Designing a minibinder against bacteriohemerythrin

A leucine on one helix of bacteriohemerythrin, a protein from Bacillota, offers a hydrophobic foothold amid lysines, an arginine and several acidic side chains. A 68-residue helical minibinder is modelled against this patch. Nothing here rests on measurement, since every structure and every effect on binding is a prediction.

The target sequence is MIKWKDDYKVGIYEIDNQHRRLFEIAEDTYNLLKNEFILDKYDKIIELISELKDYAKYHFKSEEEYMEKIGYKRLLSHKVEHKDFIEKIDSIDIFKIDQNQEAYVTELLDFIVNWISNHILEKDKKIISE

The starting binder is SREAERLLDELDDLLEELRQAVRRGDTRRASSIFNRIISKLMAFVRKNPTREARRIKELLFEELRKIL

Here is the predicted structure of the unmutated complex.
Amino acid sequence: MIKWKDDYKVGIYEIDNQHRRLFEIAEDTYNLLKNEFILDKYDKIIELISELKDYAKYHFKSEEEYMEKIGYKRLLSHKVEHKDFIEKIDSIDIFKIDQNQEAYVTELLDFIVNWISNHILEKDKKIISE
Amino acid sequence: SREAERLLDELDDLLEELRQAVRRGDTRRASSIFNRIISKLMAFVRKNPTREARRIKELLFEELRKIL
């Protein structure tokens, strides 16, 4: 799983902290999922995935507010990408996850983290440099 | 979709031009740019009656309301 690294810093303190928090929630979920010594972990995994989804929505709102404040030219494109991602992750019924779906949960976490990583590197870093 | 990406690049550019025209009080240019935005959106929506097109339309009109 992709982890936070300093290369993801875009140079906006609050946004960088939020990006780091997204990777932290995902890593906590992954570590819990892989812990063979915890037997009733899937309720907590559902909580963490729900927190990850809610934090992503909060983060996108913060990012869009910053882009609007500075008059960022590519605001519409960013909003569309954010909305597309949120709709995709909201379509997933996480409350049906159980212990027989470890591979499914792993694929979901990888999808979320890979999407966020690529979005930061391809789009968010350009906010400061443009 | 790639067609949607190309549309969004064009709309981002046109929205910036519209913001500048409105700030200057250049109402003739602002009207021309607005008509181009609507024309490009409607052509895309007619060709692509999808959830993606509906999202673009909704978000575009939200931005237009802020500018005008």

The leucine is the target's Leu76, and Val80 lies a helical turn away. Lys73 and Arg74 occupy a loop to one side, while Glu68, Lys79, Lys83, Asp84 and Glu87 lie on helices. The binder meets this surface with its first and third helices. Residues numbered 68 or higher below belong to the target, and all others to the binder. Each mutant is made from the current lead and compared with it, beginning with the starting binder.

What does Phe44→Tyr do? It leaves predicted binding about the same. This position on the binder's second helix has no lasting contact with the target as either residue, so the added hydroxyl has no evident partner there. The swap is not kept.

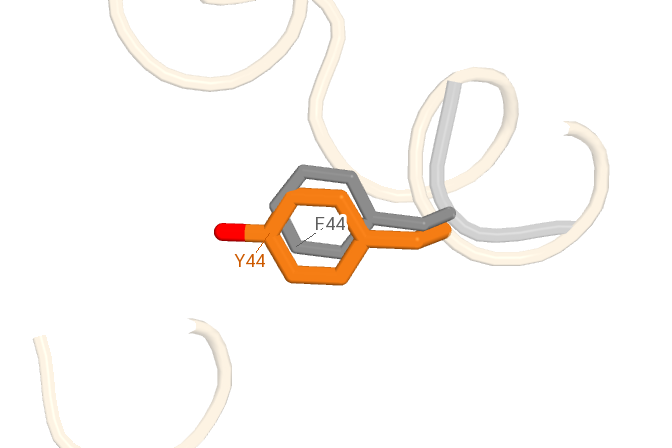
Phe44→Tyr, with no target residue near enough to draw; close-ups show the old side chain in gray, the new one in orange and target residues in blue. Each close-up shows one of several predicted models, with close polar atoms joined by dashes; the text goes by what most predictions agree on, which may be fewer bonds.

How does Lys66→Met, near the end of the third helix, fare? The mutant comes out level in the prediction and is set aside. Lysine forms a salt bridge with the target's Glu68 but also sits near the like charge of Lys79. Methionine still touches Glu68 while giving up both the attraction and the repulsion, which may roughly cancel. Asp12 also loses its hydrogen bond to the Leu76 backbone.

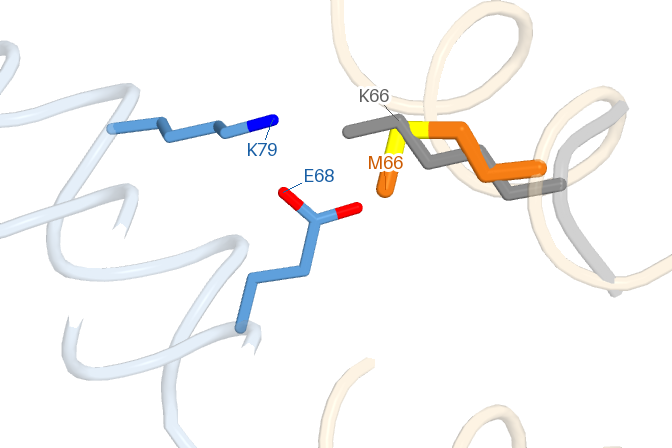
Lys66→Met beside the target's Glu68 and Lys79.

What follows from Leu8→Met on the first helix? This mutant is predicted to bind far more weakly and is dropped. Leucine rests against the target's Leu76 and Val80, whereas with methionine the binder has no reliable placement. Both are hydrophobic, so the site may need leucine's compact, branched shape, though the uncertain structure cannot confirm this.

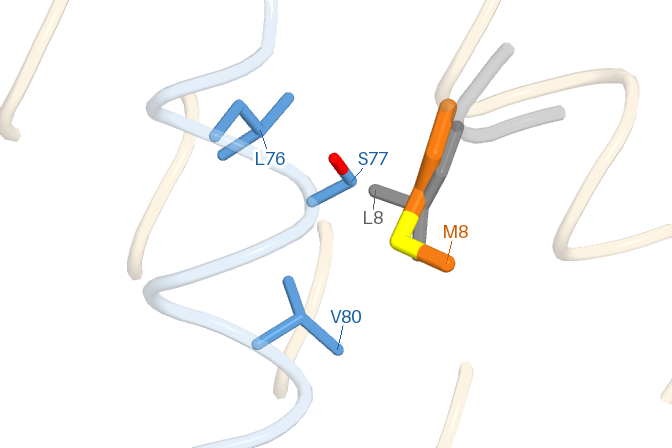
Leu8→Met with the target's Leu76, Ser77 and Val80.

What happens when Leu15→Val is paired with Leu59→Trp? The pair falls far behind in the prediction, and the current lead stays. Leu15, on the first helix, covers the target's Leu76, and Leu59, on the third, lies against Lys79 and Val80. The mutant has no trustworthy bound arrangement. Valine might leave a gap and tryptophan might crowd the interface, but neither can be blamed individually.

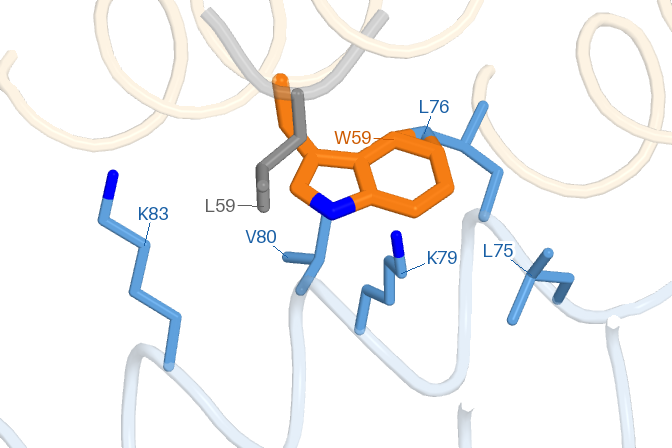
Leu59→Trp amid the target's Leu75, Leu76, Lys79, Val80 and Lys83.

What is the effect of Leu60→Ile on the third helix? Predicted binding is much weaker, so leucine remains. Leu60 is another partner of the target's Leu76, and once it changes, the way the two proteins meet becomes uncertain. Isoleucine is the same size but branches closer to the backbone, which plausibly spoils a close fit.

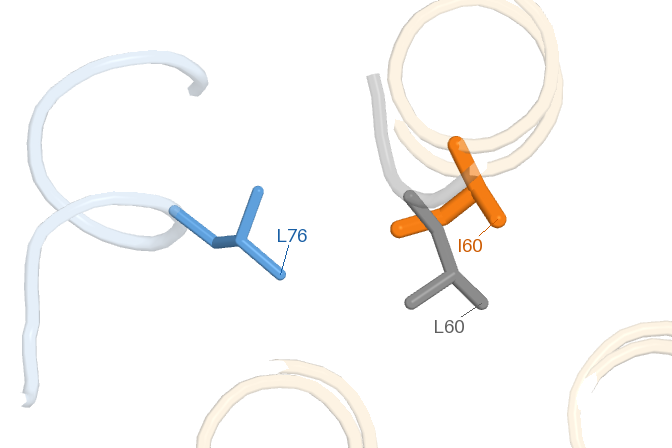
Leu60→Ile next to the target's Leu76.

Where does Glu62→Asp leave the design? It stands about even with the current lead in the prediction and is not adopted. Glutamate only grazes the target's Lys79 from the third helix, and the shorter aspartate makes no consistent contact. There seems to be little to lose here.

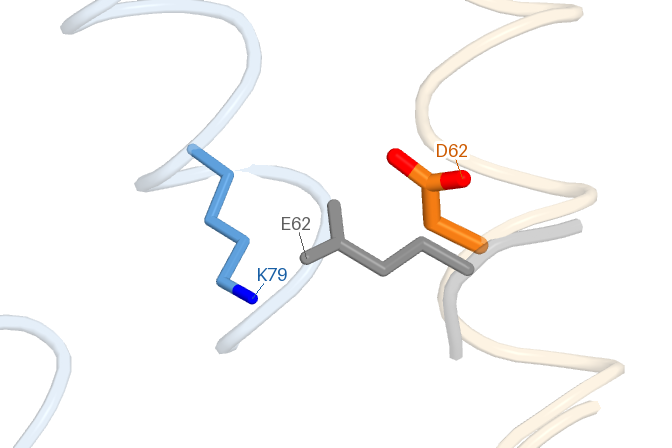
Glu62→Asp near the target's Lys79.

How do Asp13→Asn and Glu52→Met fare together? The mutant is predicted to bind more tightly and becomes the current lead. On the first helix, Asp13 has salt bridges to the target's Lys73 and Arg74, while asparagine lies against Lys73 and hydrogen-bonds to it. On the third, Glu52 sits close to the similarly negative Asp84, while methionine touches both Asp84 and Val80. Elsewhere, Leu8 gains contact with Ser77, and Asp12 loses its bond to the Leu76 backbone. Trading repulsion for packing at position 52 is an appealing explanation, but the two swaps cannot be separated.

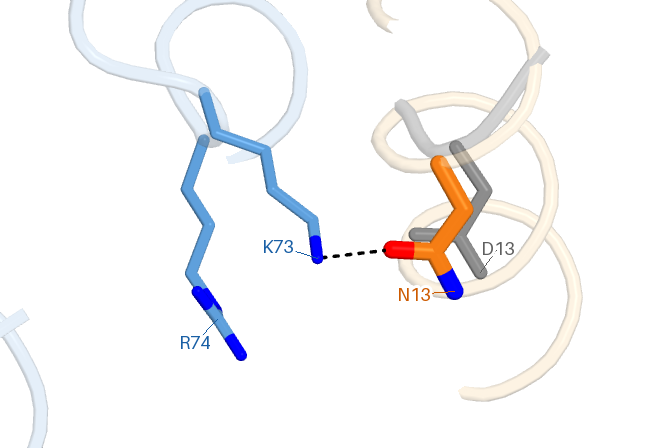
Asp13→Asn with the target's Lys73 and Arg74.

What comes of Glu16→Phe, farther along the first helix? It comes out ahead in the prediction and is carried forward. Both side chains lie against the target's Lys73, and glutamate has no salt bridge there to surrender. Lysine has a long hydrocarbon stem beneath its charge, and a nonpolar ring may cover it better. That is an inference, because the contact partner is unchanged.

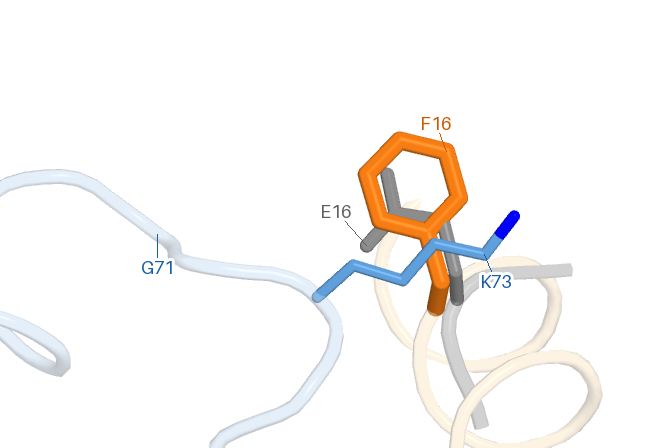
Glu16→Phe with the target's Gly71 and Lys73.

How does the combination of Asn13→Glu and Phe16→Arg compare? It is predicted to bind much more weakly and is discarded. Asparagine and phenylalanine both engage the target's Lys73, but neither replacement keeps a stable hold on the target. Asp12 gains contact with Leu76 and a hydrogen bond to its backbone, apparently without making up the loss. Arginine may be unwelcome beside a positive loop, although its share of the effect is unknown.

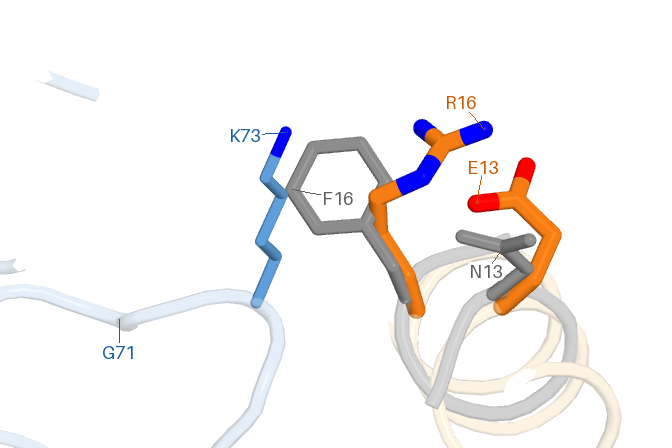
Asn13→Glu and Phe16→Arg near the target's Gly71 and Lys73.

What does Asp12→Glu change? The prediction puts this mutant far behind, and aspartate stays. From the first helix, Asp12 leans on the target's Arg74 and hydrogen-bonds to both the side chain and backbone of Ser77. Glutamate keeps these contacts and adds a salt bridge to Arg74, but Leu60 loses touch with Leu76. The extra methylene may nudge the binder off its hydrophobic seat, so that a new salt bridge accompanies a poorer overall fit.

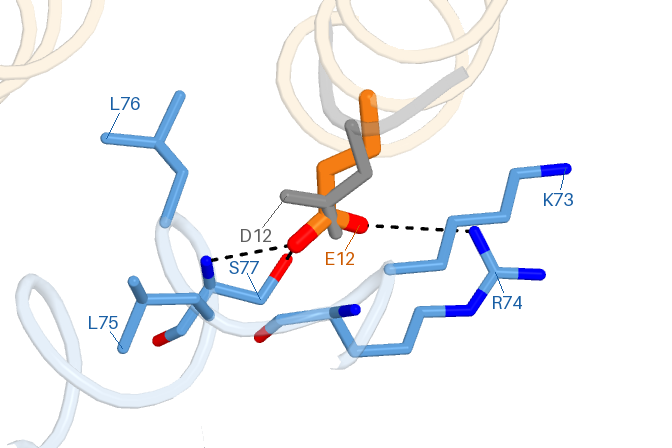
Asp12→Glu beside the target's Lys73, Arg74, Leu76 and Ser77.

What is the result of Arg55→Ile on the third helix? Tighter binding is predicted, and this mutant takes over as the current lead. Arginine touches the target's Lys83 and forms salt bridges with Asp84 and Glu87. Isoleucine nestles against all three and also reaches Val80. Meanwhile the binder's Arg51 pairs with Asp84, though it comes near the positive Lys88, and Arg54 pairs with Glu87. The likely benefit is broader hydrophobic packing, with neighboring arginines taking over the salt bridges.

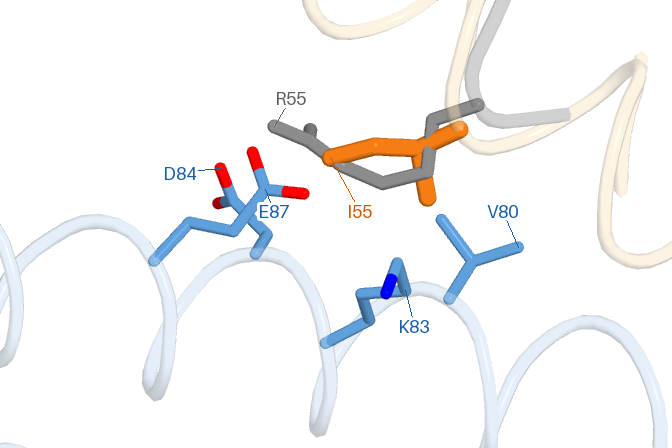
Arg55→Ile among the target's Val80, Lys83, Asp84 and Glu87.

What about Met52→Val? Predicted binding hardly moves, and methionine is retained. It reaches the target's Val80 and Asp84, whereas the shorter valine merely brushes Asp84. This suggests that methionine's packing is dispensable, and that any benefit at this position comes more from removing the original negative charge.

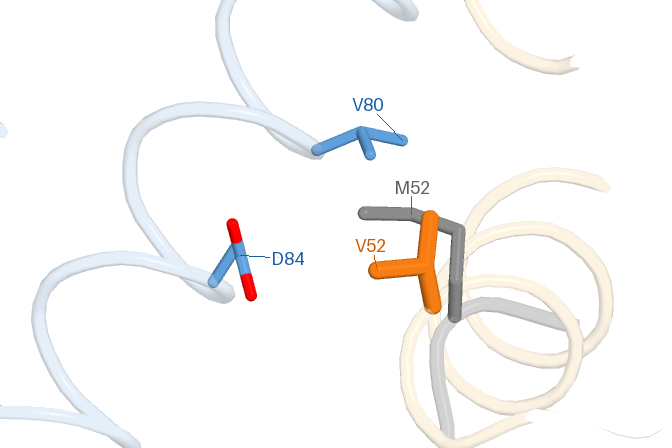
Met52→Val with the target's Val80 and Asp84.

How does Glu58→Asp turn out? The prediction shows no real difference, so the current lead stands. This third-helix glutamate skims the target's Lys83, and aspartate has no persistent partner. Leu59 also loses contact with Lys83, at no apparent cost.

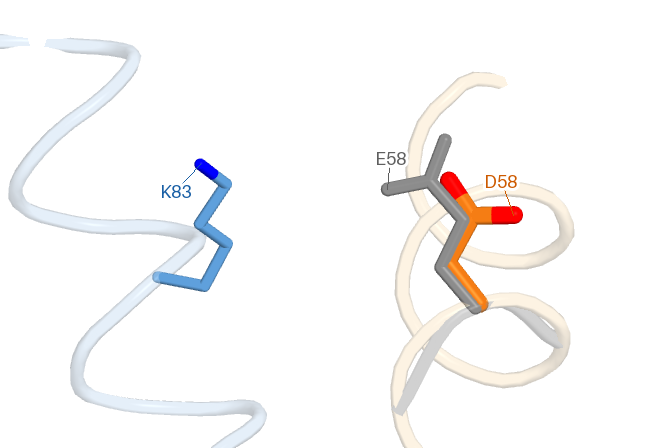
Glu58→Asp near the target's Lys83.

What do Phe16→Leu and Glu63→Leu do in combination? They come out roughly level in the prediction and are not taken up. Leu16 lies against the target's Lys73 as phenylalanine does. On the third helix, Glu63 has a salt bridge to Lys79 and an unfavorable neighbor in Glu68, while Leu63 exchanges both for packing against Leu75, Leu76 and Lys79. Leu8 loses contact with Ser77, Asn13 no longer rests against Lys73, and Lys66 escapes the like charge of Lys79. Both swaps may be neutral, or one may offset the other.

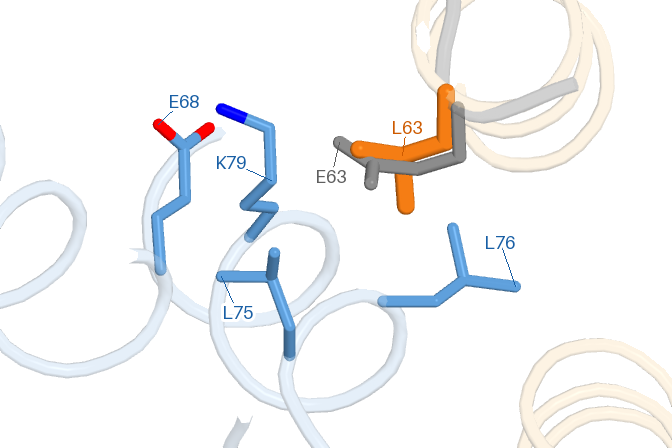
Glu63→Leu with the target's Glu68, Leu75, Leu76 and Lys79.

What happens with Ile56→His on the third helix? The mutant is predicted to bind far more weakly and is abandoned. Both residues touch the target's Val80, but with histidine present Met52 loses its own contact with that valine, while Glu63 settles against Lys79. A flat, polar ring is probably a poor substitute for an aliphatic side chain on this hydrophobic spot.

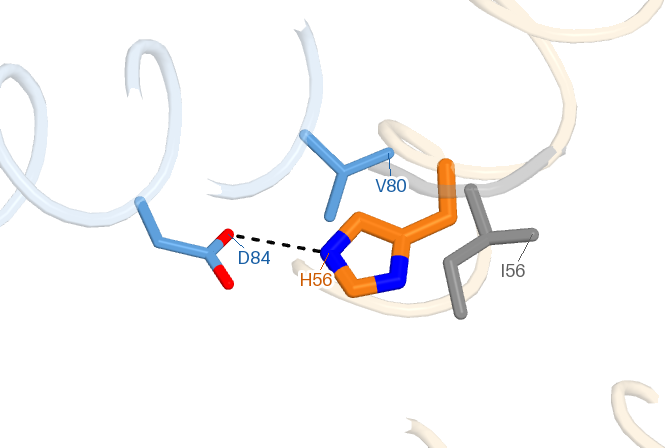
Ile56→His with the target's Val80 and Asp84.

How does Ile55→Ala fare alongside Leu59→Val? This mutant comes out behind in the prediction, so neither swap is kept. Of isoleucine's partners on the target, alanine retains Lys83 and loses Val80, Asp84 and Glu87. Val59 keeps leucine's contacts with Lys79, Val80 and Lys83 and adds Leu76. Met52 slips off Val80, and Glu58 gains a salt bridge to Lys83 while approaching the negative Glu87. Thinner coverage of Val80 could explain the decline, though the pair prevents a verdict on either swap.

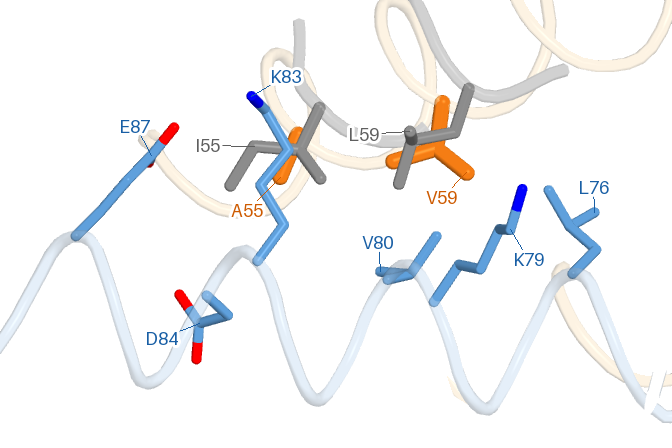
Ile55→Ala and Leu59→Val facing the target's Leu76, Lys79, Val80, Lys83, Asp84 and Glu87.

What does Val45→Glu bring? Predicted binding is essentially unchanged, and valine stays. Neither side chain holds on to the target from this second-helix position, so the new charge appears to have little bearing on the interface.

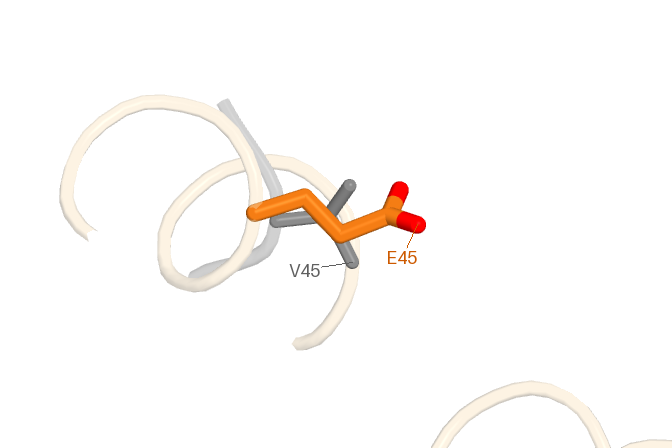
Val45→Glu, with no target residue close enough to be shown.

What follows when Asp12→Leu is joined by Met52→Ile? The mutant trails by a wide margin in the prediction and is not carried forward. Leu12 touches the target's Lys73 and Leu76, but it leaves Arg74 and cannot make aspartate's hydrogen bonds to Ser77. Ile52 touches Asp84 without reaching Val80. Leu11 loses Leu76, and Asn13 loses Lys73. Glu5 now pairs with Lys123 near the like charge of Glu81, and Glu58 approaches Glu87, all suggesting a shifted binder. Since position 52 tolerates valine, the loss of Asp12 is the likelier cause, although it is not isolated here.

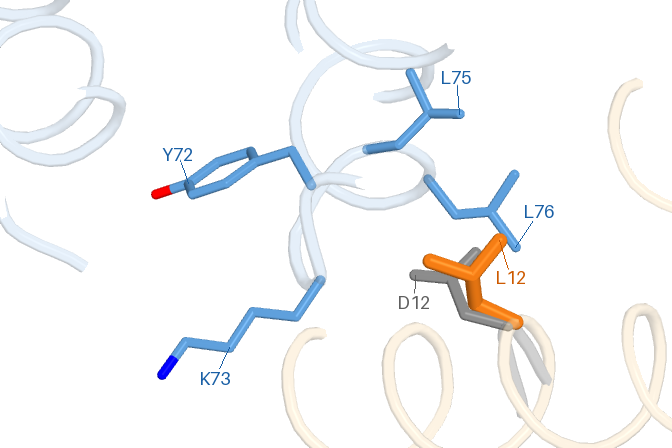
Asp12→Leu, with the old binder overlaid on the new pose, beside the target's Tyr72, Lys73, Leu75 and Leu76.

How does Met52→Tyr compare? The two designs are predicted to bind about equally well, and methionine is kept. Tyrosine contacts the target's Val80 and Asp84 just as methionine does. Together with the valine result, this suggests room for uncharged side chains of quite different sizes.

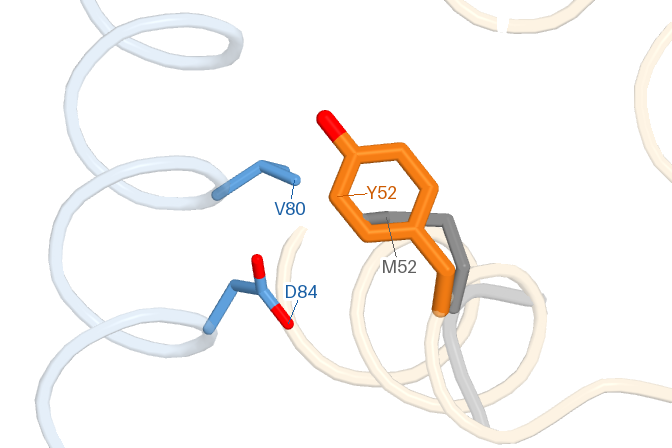
Met52→Tyr with the target's Val80 and Asp84.

The best design overall carries Asp13→Asn, Glu16→Phe, Glu52→Met and Arg55→Ile. It comes out far ahead of the starting binder in the prediction, and its interface is modelled with confidence.

Its sequence is SREAERLLDELDNLLFELRQAVRRGDTRRASSIFNRIISKLMAFVRKNPTRMARIIKELLFEELRKIL

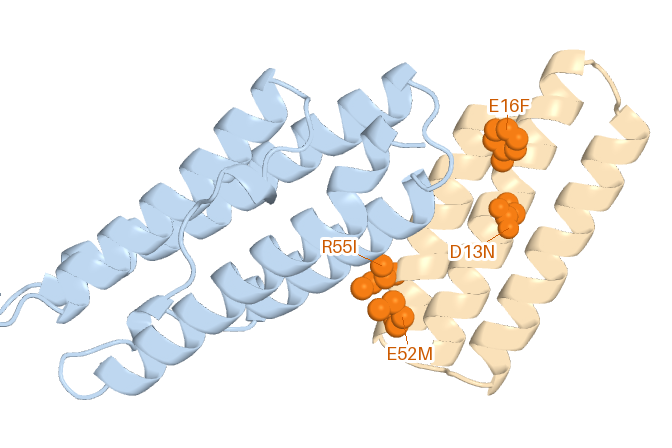
The whole final complex, with the target in pale blue, the binder in pale orange and the side chains that differ from the start as orange spheres.

For this target, the predictions favor a closely fitted aliphatic surface over Leu76 and Val80, supplied by the binder's Leu8, Leu11, Leu15, Ile55, Ile56, Leu59 and Leu60. Shape appears to matter as much as hydrophobicity, so methionine at 8, isoleucine at 60 and histidine at 56 are best avoided. So are the paired changes that shrink 15 while enlarging 59, or shrink both 55 and 59.

Beside that core, they favor the short Asp12, hydrogen-bonded to the target's Ser77, over either design that replaces it. Toward Lys73, they prefer a nonpolar residue at 16, with phenylalanine best supported, and accommodate asparagine at 13, while glutamate and arginine together at 13 and 16 fare badly. Near Asp84, uncharged methionine, valine and tyrosine serve about equally at 52.

At the rim, the favored design pairs Arg51 and Arg54 with the target's Asp84 and Glu87, Glu62 and Glu63 with Lys79, and Lys66 with Glu68. The swaps tried at 44, 45, 58, 62 and 66 make little predicted difference. Above all, the predictions favor preserving the fit around Leu76 and Val80, even when a swap offers an extra salt bridge.